Side-chain replacements in a minibinder against a Micrococcaceae integrase

The starting design was a 90-residue minibinder that laid one strand alongside a strand of an integrase from Micrococcaceae and rested two helices against the neighbouring surface. Binding was never measured, so every structure and effect described here is a computed prediction.

Target sequence: MNSKLNIVVRVDLDHSKAKVIATGHITIHSVNALYVVAKRANSLRGGLDLELDVSSAWVDEEALEMLRAASETRHLPAKIDPEQAPCTISVLADRRHPRHTAGRLAA

Starting binder: SKEKEKRDKEIALNIIKKAKAPFEVKFVDDGKKISKKELIRKAEKNAKEEFKKLEKKMKEHGVSKKEQKIVLRALILIMYQLGKLLNEPN

Predicted complex (target, then binder):
Amino acid sequence: MNSKLNIVVRVDLDHSKAKVIATGHITIHSVNALYVVAKRANSLRGGLDLELDVSSAWVDEEALEMLRAASETRHLPAKIDPEQAPCTISVLADRRHPRHTAGRLAA
Amino acid sequence: SKEKEKRDKEIALNIIKKAKAPFEVKFVDDGKKISKKELIRKAEKNAKEEFKKLEKKMKEHGVSKKEQKIVLRALILIMYQLGKLLNEPN
Repeated sequence: MNSKLNIVVRVDLDHSKAKVIATGHITIHSVNALYVVAKRANSLRGGLDLELDVSSAWVDEEALEMLRAASETRHLPAKIDPEQAPCTISVLADRRHPRHTAGRLAA
Repeated sequence: SKEKEKRDKEIALNIIKKAKAPFEVKFVDDGKKISKKELIRKAEKNAKEEFKKLEKKMKEHGVSKKEQKIVLRALILIMYQLGKLLNEPN
């Protein structure tokens, strides 16, 4: 229950990008912090390419599912950003396939 | 006013963009609320630290001291607003 999430937002206006880098533990309760940070970064300059980089964090499976859904829809969740300000969102997450595909193939 | 804050922020962001000076905002979310006074103090500290990293590039791009003050104030505001949102999520 003592989840700690470290967040660094790197804002690169020259390339119209903001990268939200998370380390620590991402739970269903703390994943909303990532979305709030992304919303605020987008409010600095609309239309940014937003990358949520959780590849160095421990992400609970439920939180990972939420993050992947946002990546597929390419927008922030409606409950976080009801106005749906323009942006593009991508998620960089730990790839489950490289560590777990050996069991699928070898069997 | 809020219109002036928005204009000052936009001026500052344009200066940062022209100086090709990416900046970072750092914070920790441990689920604990902190006071408004502590939020402001952290924002000022972090903005001053980040401003130091940007200062060389701003000087190289001819950014005046007056313009640099606008950038510092905008960084404080940005970091405060970000910390406030995390402290009071919707």

Binder Phe23, Val25, Phe27 and Asp29 made backbone hydrogen bonds with target Val11, Val9, Ile7 and Leu5, respectively. The binder's third helix set Ile78, Leu82, Leu85 and Leu86 against a target helix bearing Ala33, Val36, Val37, Arg40 and Leu44, while its first helix reached target Leu13, Leu44 and Arg45. Each variant was compared with its parent, the best design up to that point.

V25I/V28S ranked about level with the parent and was not kept. Ile25 made the same backbone bond to target Val9, which needs no particular side chain. Position 28 exchanged packing against target Lys4 for a hydrogen bond to target Asn6.

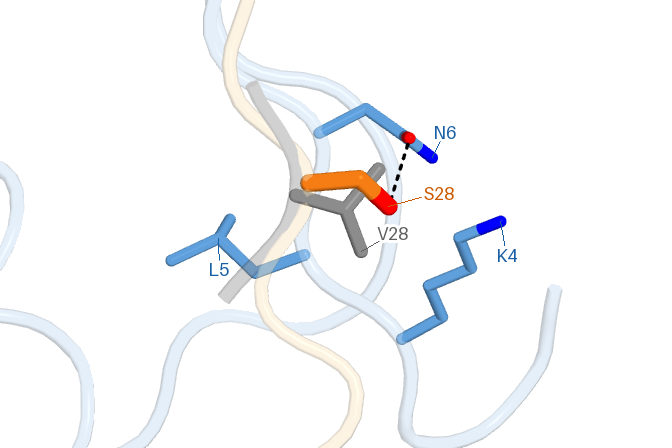
V28S beside target Lys4, Leu5 and Asn6, with the old side chain gray, the new one orange and target residues blue. In every panel, a dashed line is a polar contact in that particular model; the text counts only contacts that most of the models share.

K17A/V28N/E44Q ranked worse. Ala17 still touched target Leu13 and removed a positive charge near target Arg45, but binder Glu10 lost its salt bridge to that arginine. Asn28 gave up the contact with target Lys4, and position 44 had no steady partner on the target.

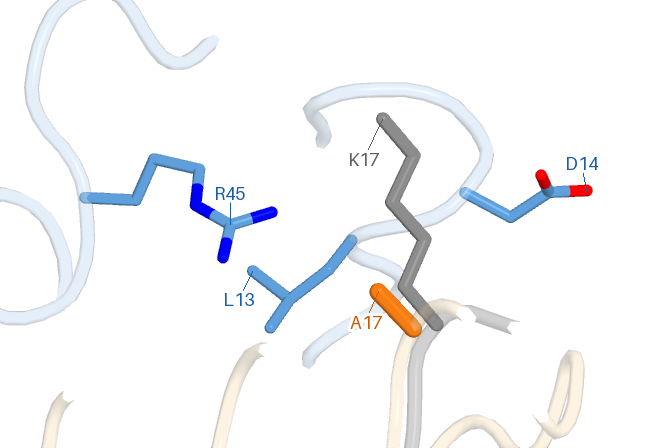
K17A with target Leu13, Asp14 and Arg45.

For V28N/I40N the predicted effect was neutral, and the parent stayed. Asn28 only grazed target Leu5 and Asn6, and Asn40 made no lasting contact. The Glu10 salt bridge vanished here too, so neither its loss nor V28N readily explains the previous drop.

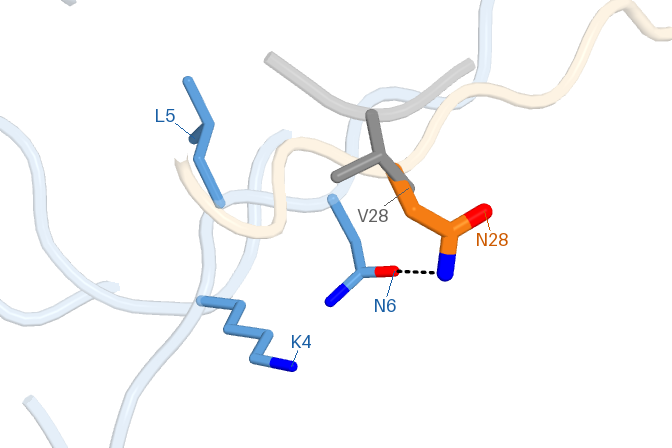
V28N near target Lys4, Leu5 and Asn6.

L82F/P89L ranked better and became the parent. Phe82 kept the leucine's contacts with target Val37 and Arg40 and extended to Ala41 and Leu44. Leu89 settled against target Ala33 and Val36, where proline had made no steady contact. Both covered more of the helix's nonpolar face, so either could have contributed.

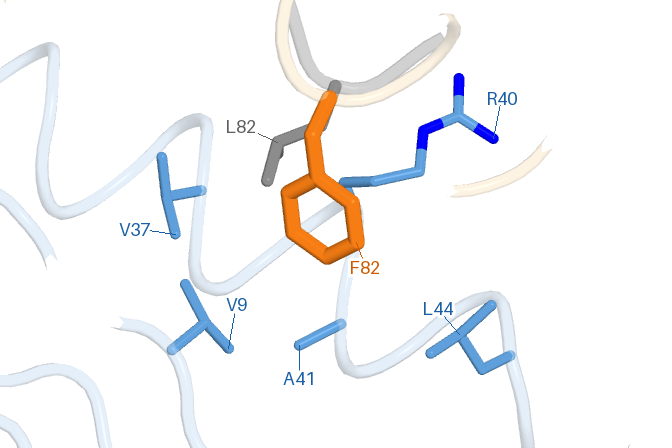
L82F among target Val9, Val37, Arg40, Ala41 and Leu44.

The predicted effect of F27T/D29Y/L86F was positive, and all three replacements were carried forward. Thr27 and Tyr29 preserved the strand pairing, with Thr27 also resting against target Ile7. Tyr29 added contacts with target Leu5, Ser30 and Ala33 and a hydrogen bond to His29, while Phe86 added target Val36 to Ala33 and Val37. The new rings plausibly buried more surface, though no replacement was tested alone.

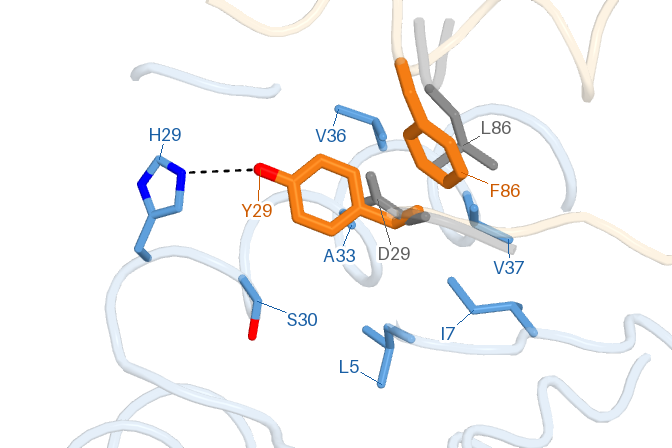
D29Y and L86F with target Leu5, Ile7, His29, Ser30, Ala33, Val36 and Val37.

F23W/N90Q made little difference to the ranking and was set aside. Tryptophan reproduced phenylalanine's backbone bond and packing with target Val11, finding no further partner for its larger ring. Position 90 remained free of steady contacts.

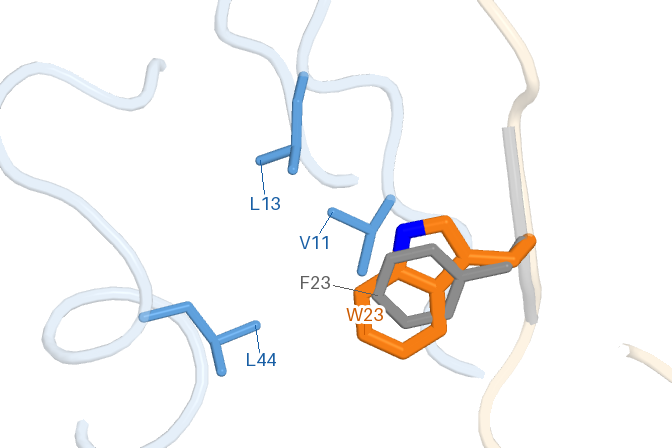
F23W near target Val11, Leu13 and Leu44.

F23L/E24R/F82V ranked far worse. In the parent, Phe82 touched target Val9, Val37, Arg40, Ala41 and Leu44, whereas valine reached only Arg40. Arg24 turned a salt bridge with target Arg10 into a meeting of like charges. Since Leu23 kept its contacts with target Val11, lost packing at 82 and repulsion at 24 were the likelier causes.

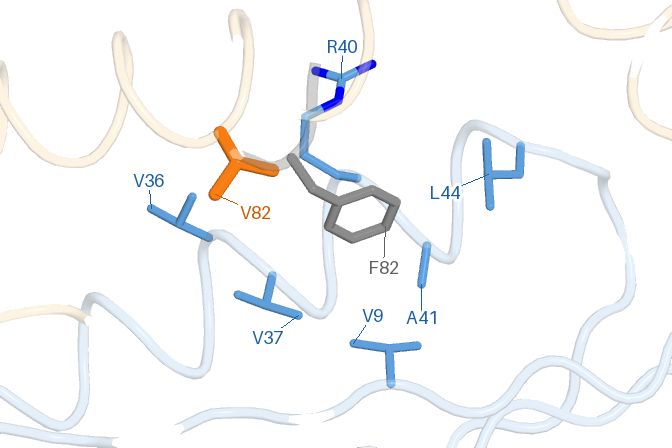
F82V facing target Val9, Val36, Val37, Arg40, Ala41 and Leu44.

E10D/L85D had a positive predicted effect and gave the next parent. The shorter Asp10 lost the salt bridge to target Arg45. Asp85 let go of target Val37 but stayed against Val36 and paired with the charge of Arg40, which leucine had merely leaned on. Binder Lys20 also gained a salt bridge to target Asp14, and these new pairs may have outweighed the losses.

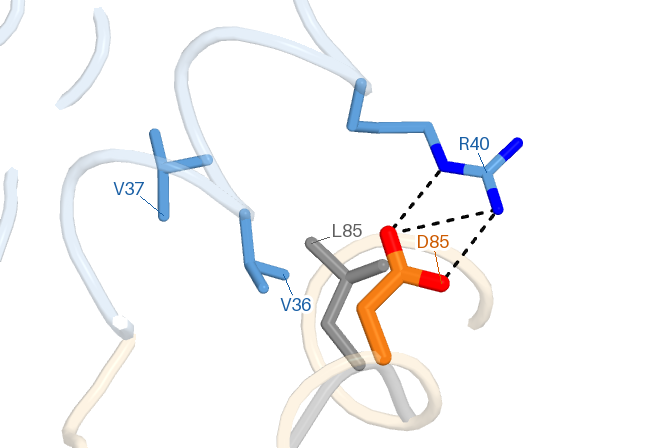
L85D beside target Val36, Val37 and Arg40.

With F23D/V25L the design ranked worse. Leu25 held its backbone bond to target Val9, but Asp23 lost both the bond and the packing with target Val11. Binder Leu13 and Lys17 also lost contact with target Leu13. A carboxylate probably suited this nonpolar spot poorly.

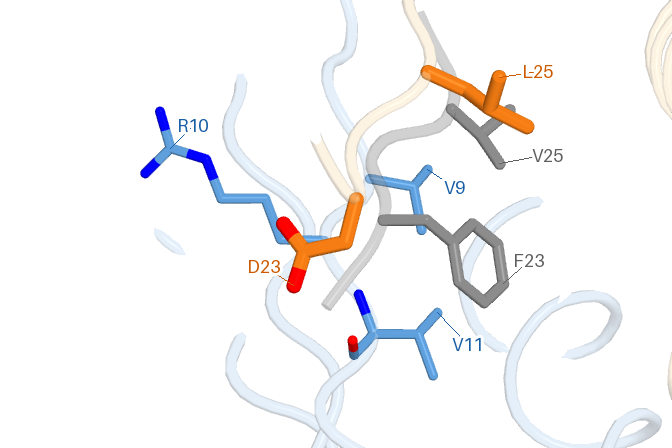
F23D and V25L along target Val9, Arg10 and Val11.

The predicted effect of K9L/F82Y/D85I was negative. Leu9 removed a like charge near target Arg40 but hardly engaged the target. Tyr82 hydrogen-bonded to the backbone of target Val37 and Ala41 while losing the packing on Ala41, and Ile85 could not keep the salt bridge to Arg40. Either that missing bridge or a hydroxyl in a nonpolar site could account for the decline.

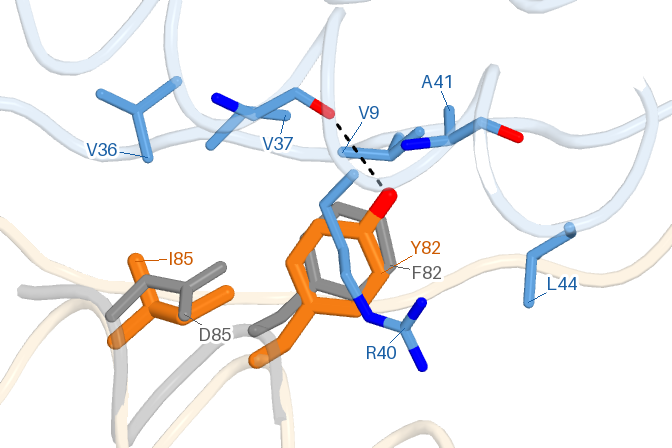
F82Y and D85I with target Val9, Val36, Val37, Arg40, Ala41 and Leu44.

D30E/F82S ranked worse than the parent. Position 30 only brushed the target before and after, whereas Ser82 gave up target Val9, Val37 and Ala41 and scarcely reached Arg40. That points to the missing ring as the main cost.

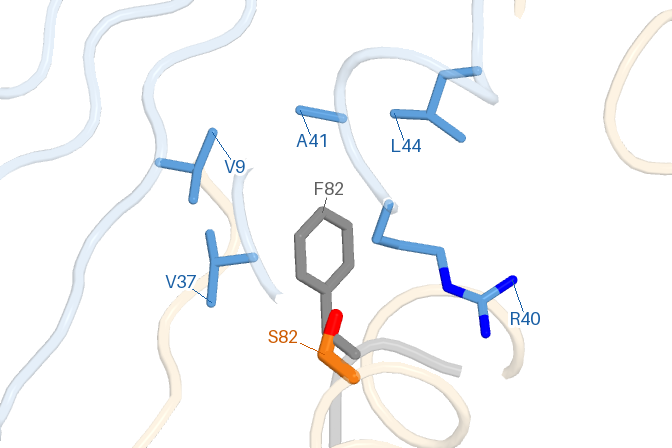
F82S opposite target Val9, Val37, Arg40, Ala41 and Leu44.

E24P/T27F/D85E had a strongly negative predicted effect. Pro24 lost the salt bridge to target Arg10 and most of the contact with Val8, and proline generally fits poorly in a paired strand. Glu85, although still acidic, no longer bridged to target Arg40. Phe27 spread across target Ile7, Val9 and Val37, but binder Phe82 lost its own contact with Val9.

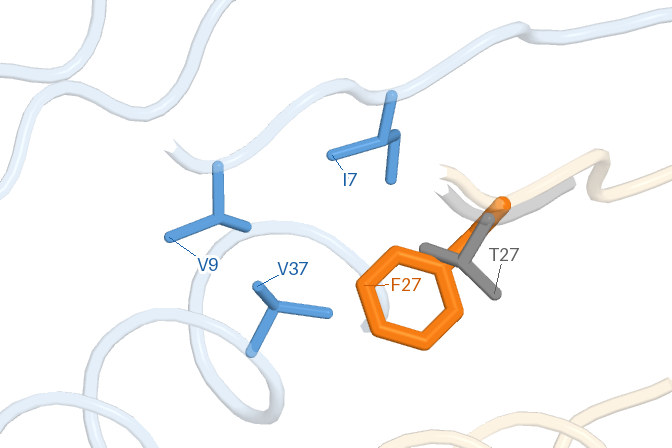
T27F against target Ile7, Val9 and Val37.

D10N/F23A/L89K also ranked far worse. Asn10 gained a hydrogen bond to target Arg45 through its backbone. Ala23 stayed paired with target Val11 but no longer packed against it, and Lys89 lost target Asn32 while bringing a charge beside Ala33 and Val36. Poorer nonpolar cover at both ends of the interface is a reasonable reading.

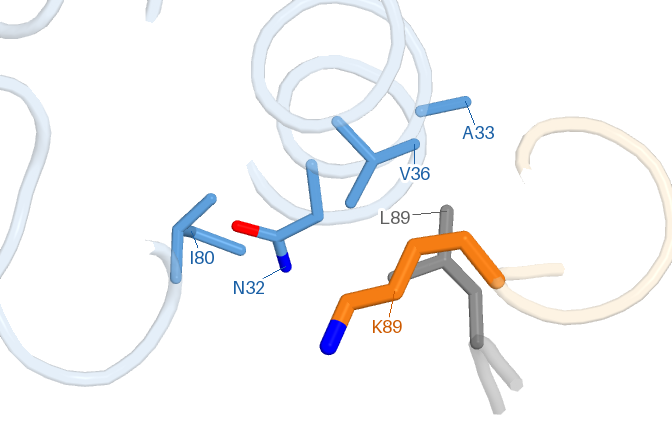
L89K near target Asn32, Ala33, Val36 and Ile80.

T27F/Q81E left the ranking about where it was, and the parent stood. Phe27 added target Val37 and Glu81 formed a salt bridge with target Arg40, but binder Asp85 and Phe86 both slipped off target Val36. Gains and losses may have cancelled. The result also suggests that T27F was not the main problem in E24P/T27F/D85E.

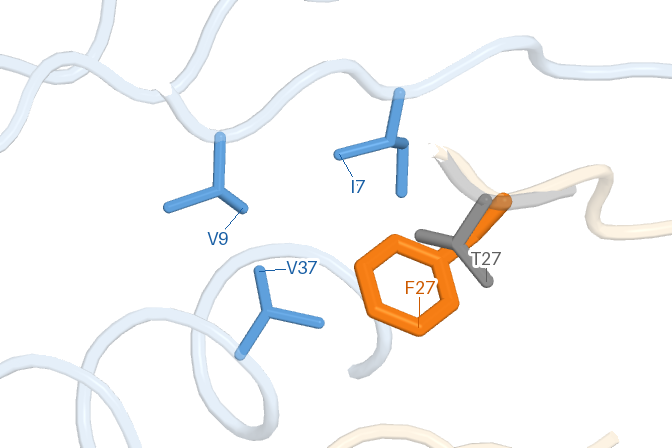
T27F with target Ile7, Val9 and Val37.

For F82L/L89K the predicted effect was large and negative. Leu82 retained target Val37 and Arg40 but fell short of Val9 and Ala41, and Lys89 again lost target Asn32. Even serine at 82 had come with a smaller drop, so the lysine, present in two steep declines, probably shared the blame.

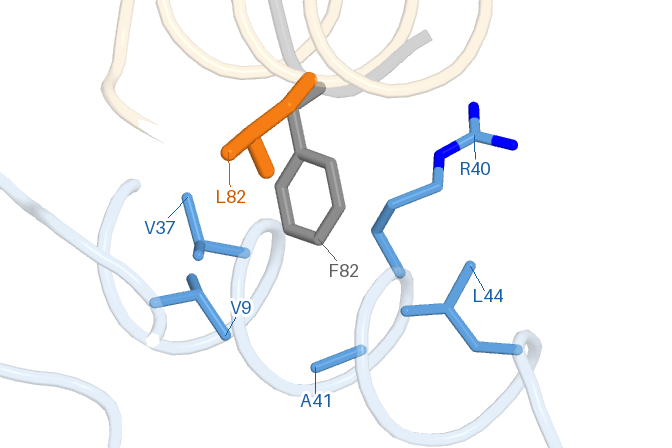
F82L among target Val9, Val37, Arg40, Ala41 and Leu44.

K20H/Q81E ranked much like the parent and was not adopted. His20 replaced the salt bridge to target Asp14 with a hydrogen bond and packing. Glu81 again bridged to target Arg40, perhaps adding little because binder Asp85 already met that charge.

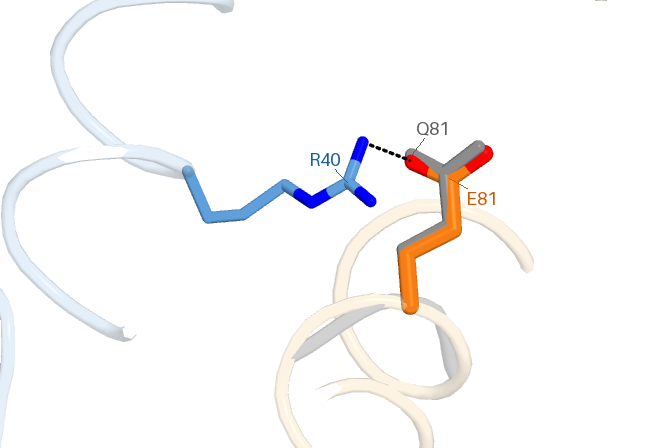
Q81E beside target Arg40.

The best design overall came from the E10D/L85D variant. It carried E10D/F27T/D29Y/L82F/L85D/L86F/P89L, ranked far better than the start and had a confidently predicted interface.

Best binder: SKEKEKRDKDIALNIIKKAKAPFEVKTVYDGKKISKKELIRKAEKNAKEEFKKLEKKMKEHGVSKKEQKIVLRALILIMYQFGKDFNELN

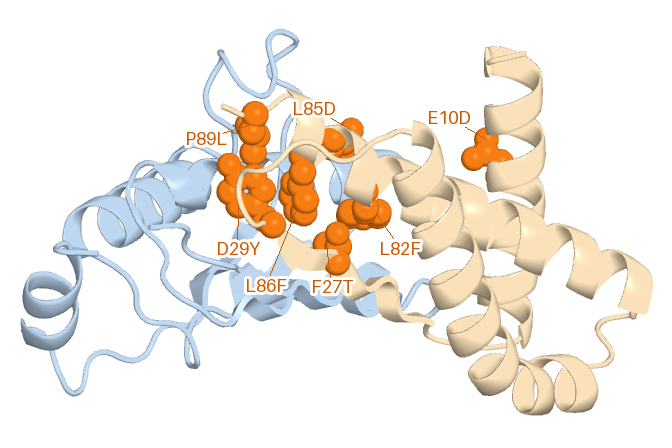
The whole final complex, with the target pale blue, the binder pale orange and side chains that differ from the start as orange spheres.

Taken together, the predictions favor a binder whose residues 23, 25, 27 and 29 pair with the target strand from Val11 to Leu5. Position 23 did best with a large nonpolar side chain, phenylalanine or tryptophan, and glutamate at 24 complemented target Arg10. Against the target helix, they favor phenylalanine at 82 to span Val9, Val37 and Ala41, with binder Tyr29, Phe86 and Leu89 covering the patch around target Ala33 and Val36, and a short acid at 85 facing target Arg40.

They weigh against a smaller or hydroxyl-bearing residue at 82, alanine or aspartate at 23, arginine or proline at 24, lysine at 89 and losing the salt bridge at 85. Because the replacements always came in groups, each of these preferences is an inference from rankings and contacts together.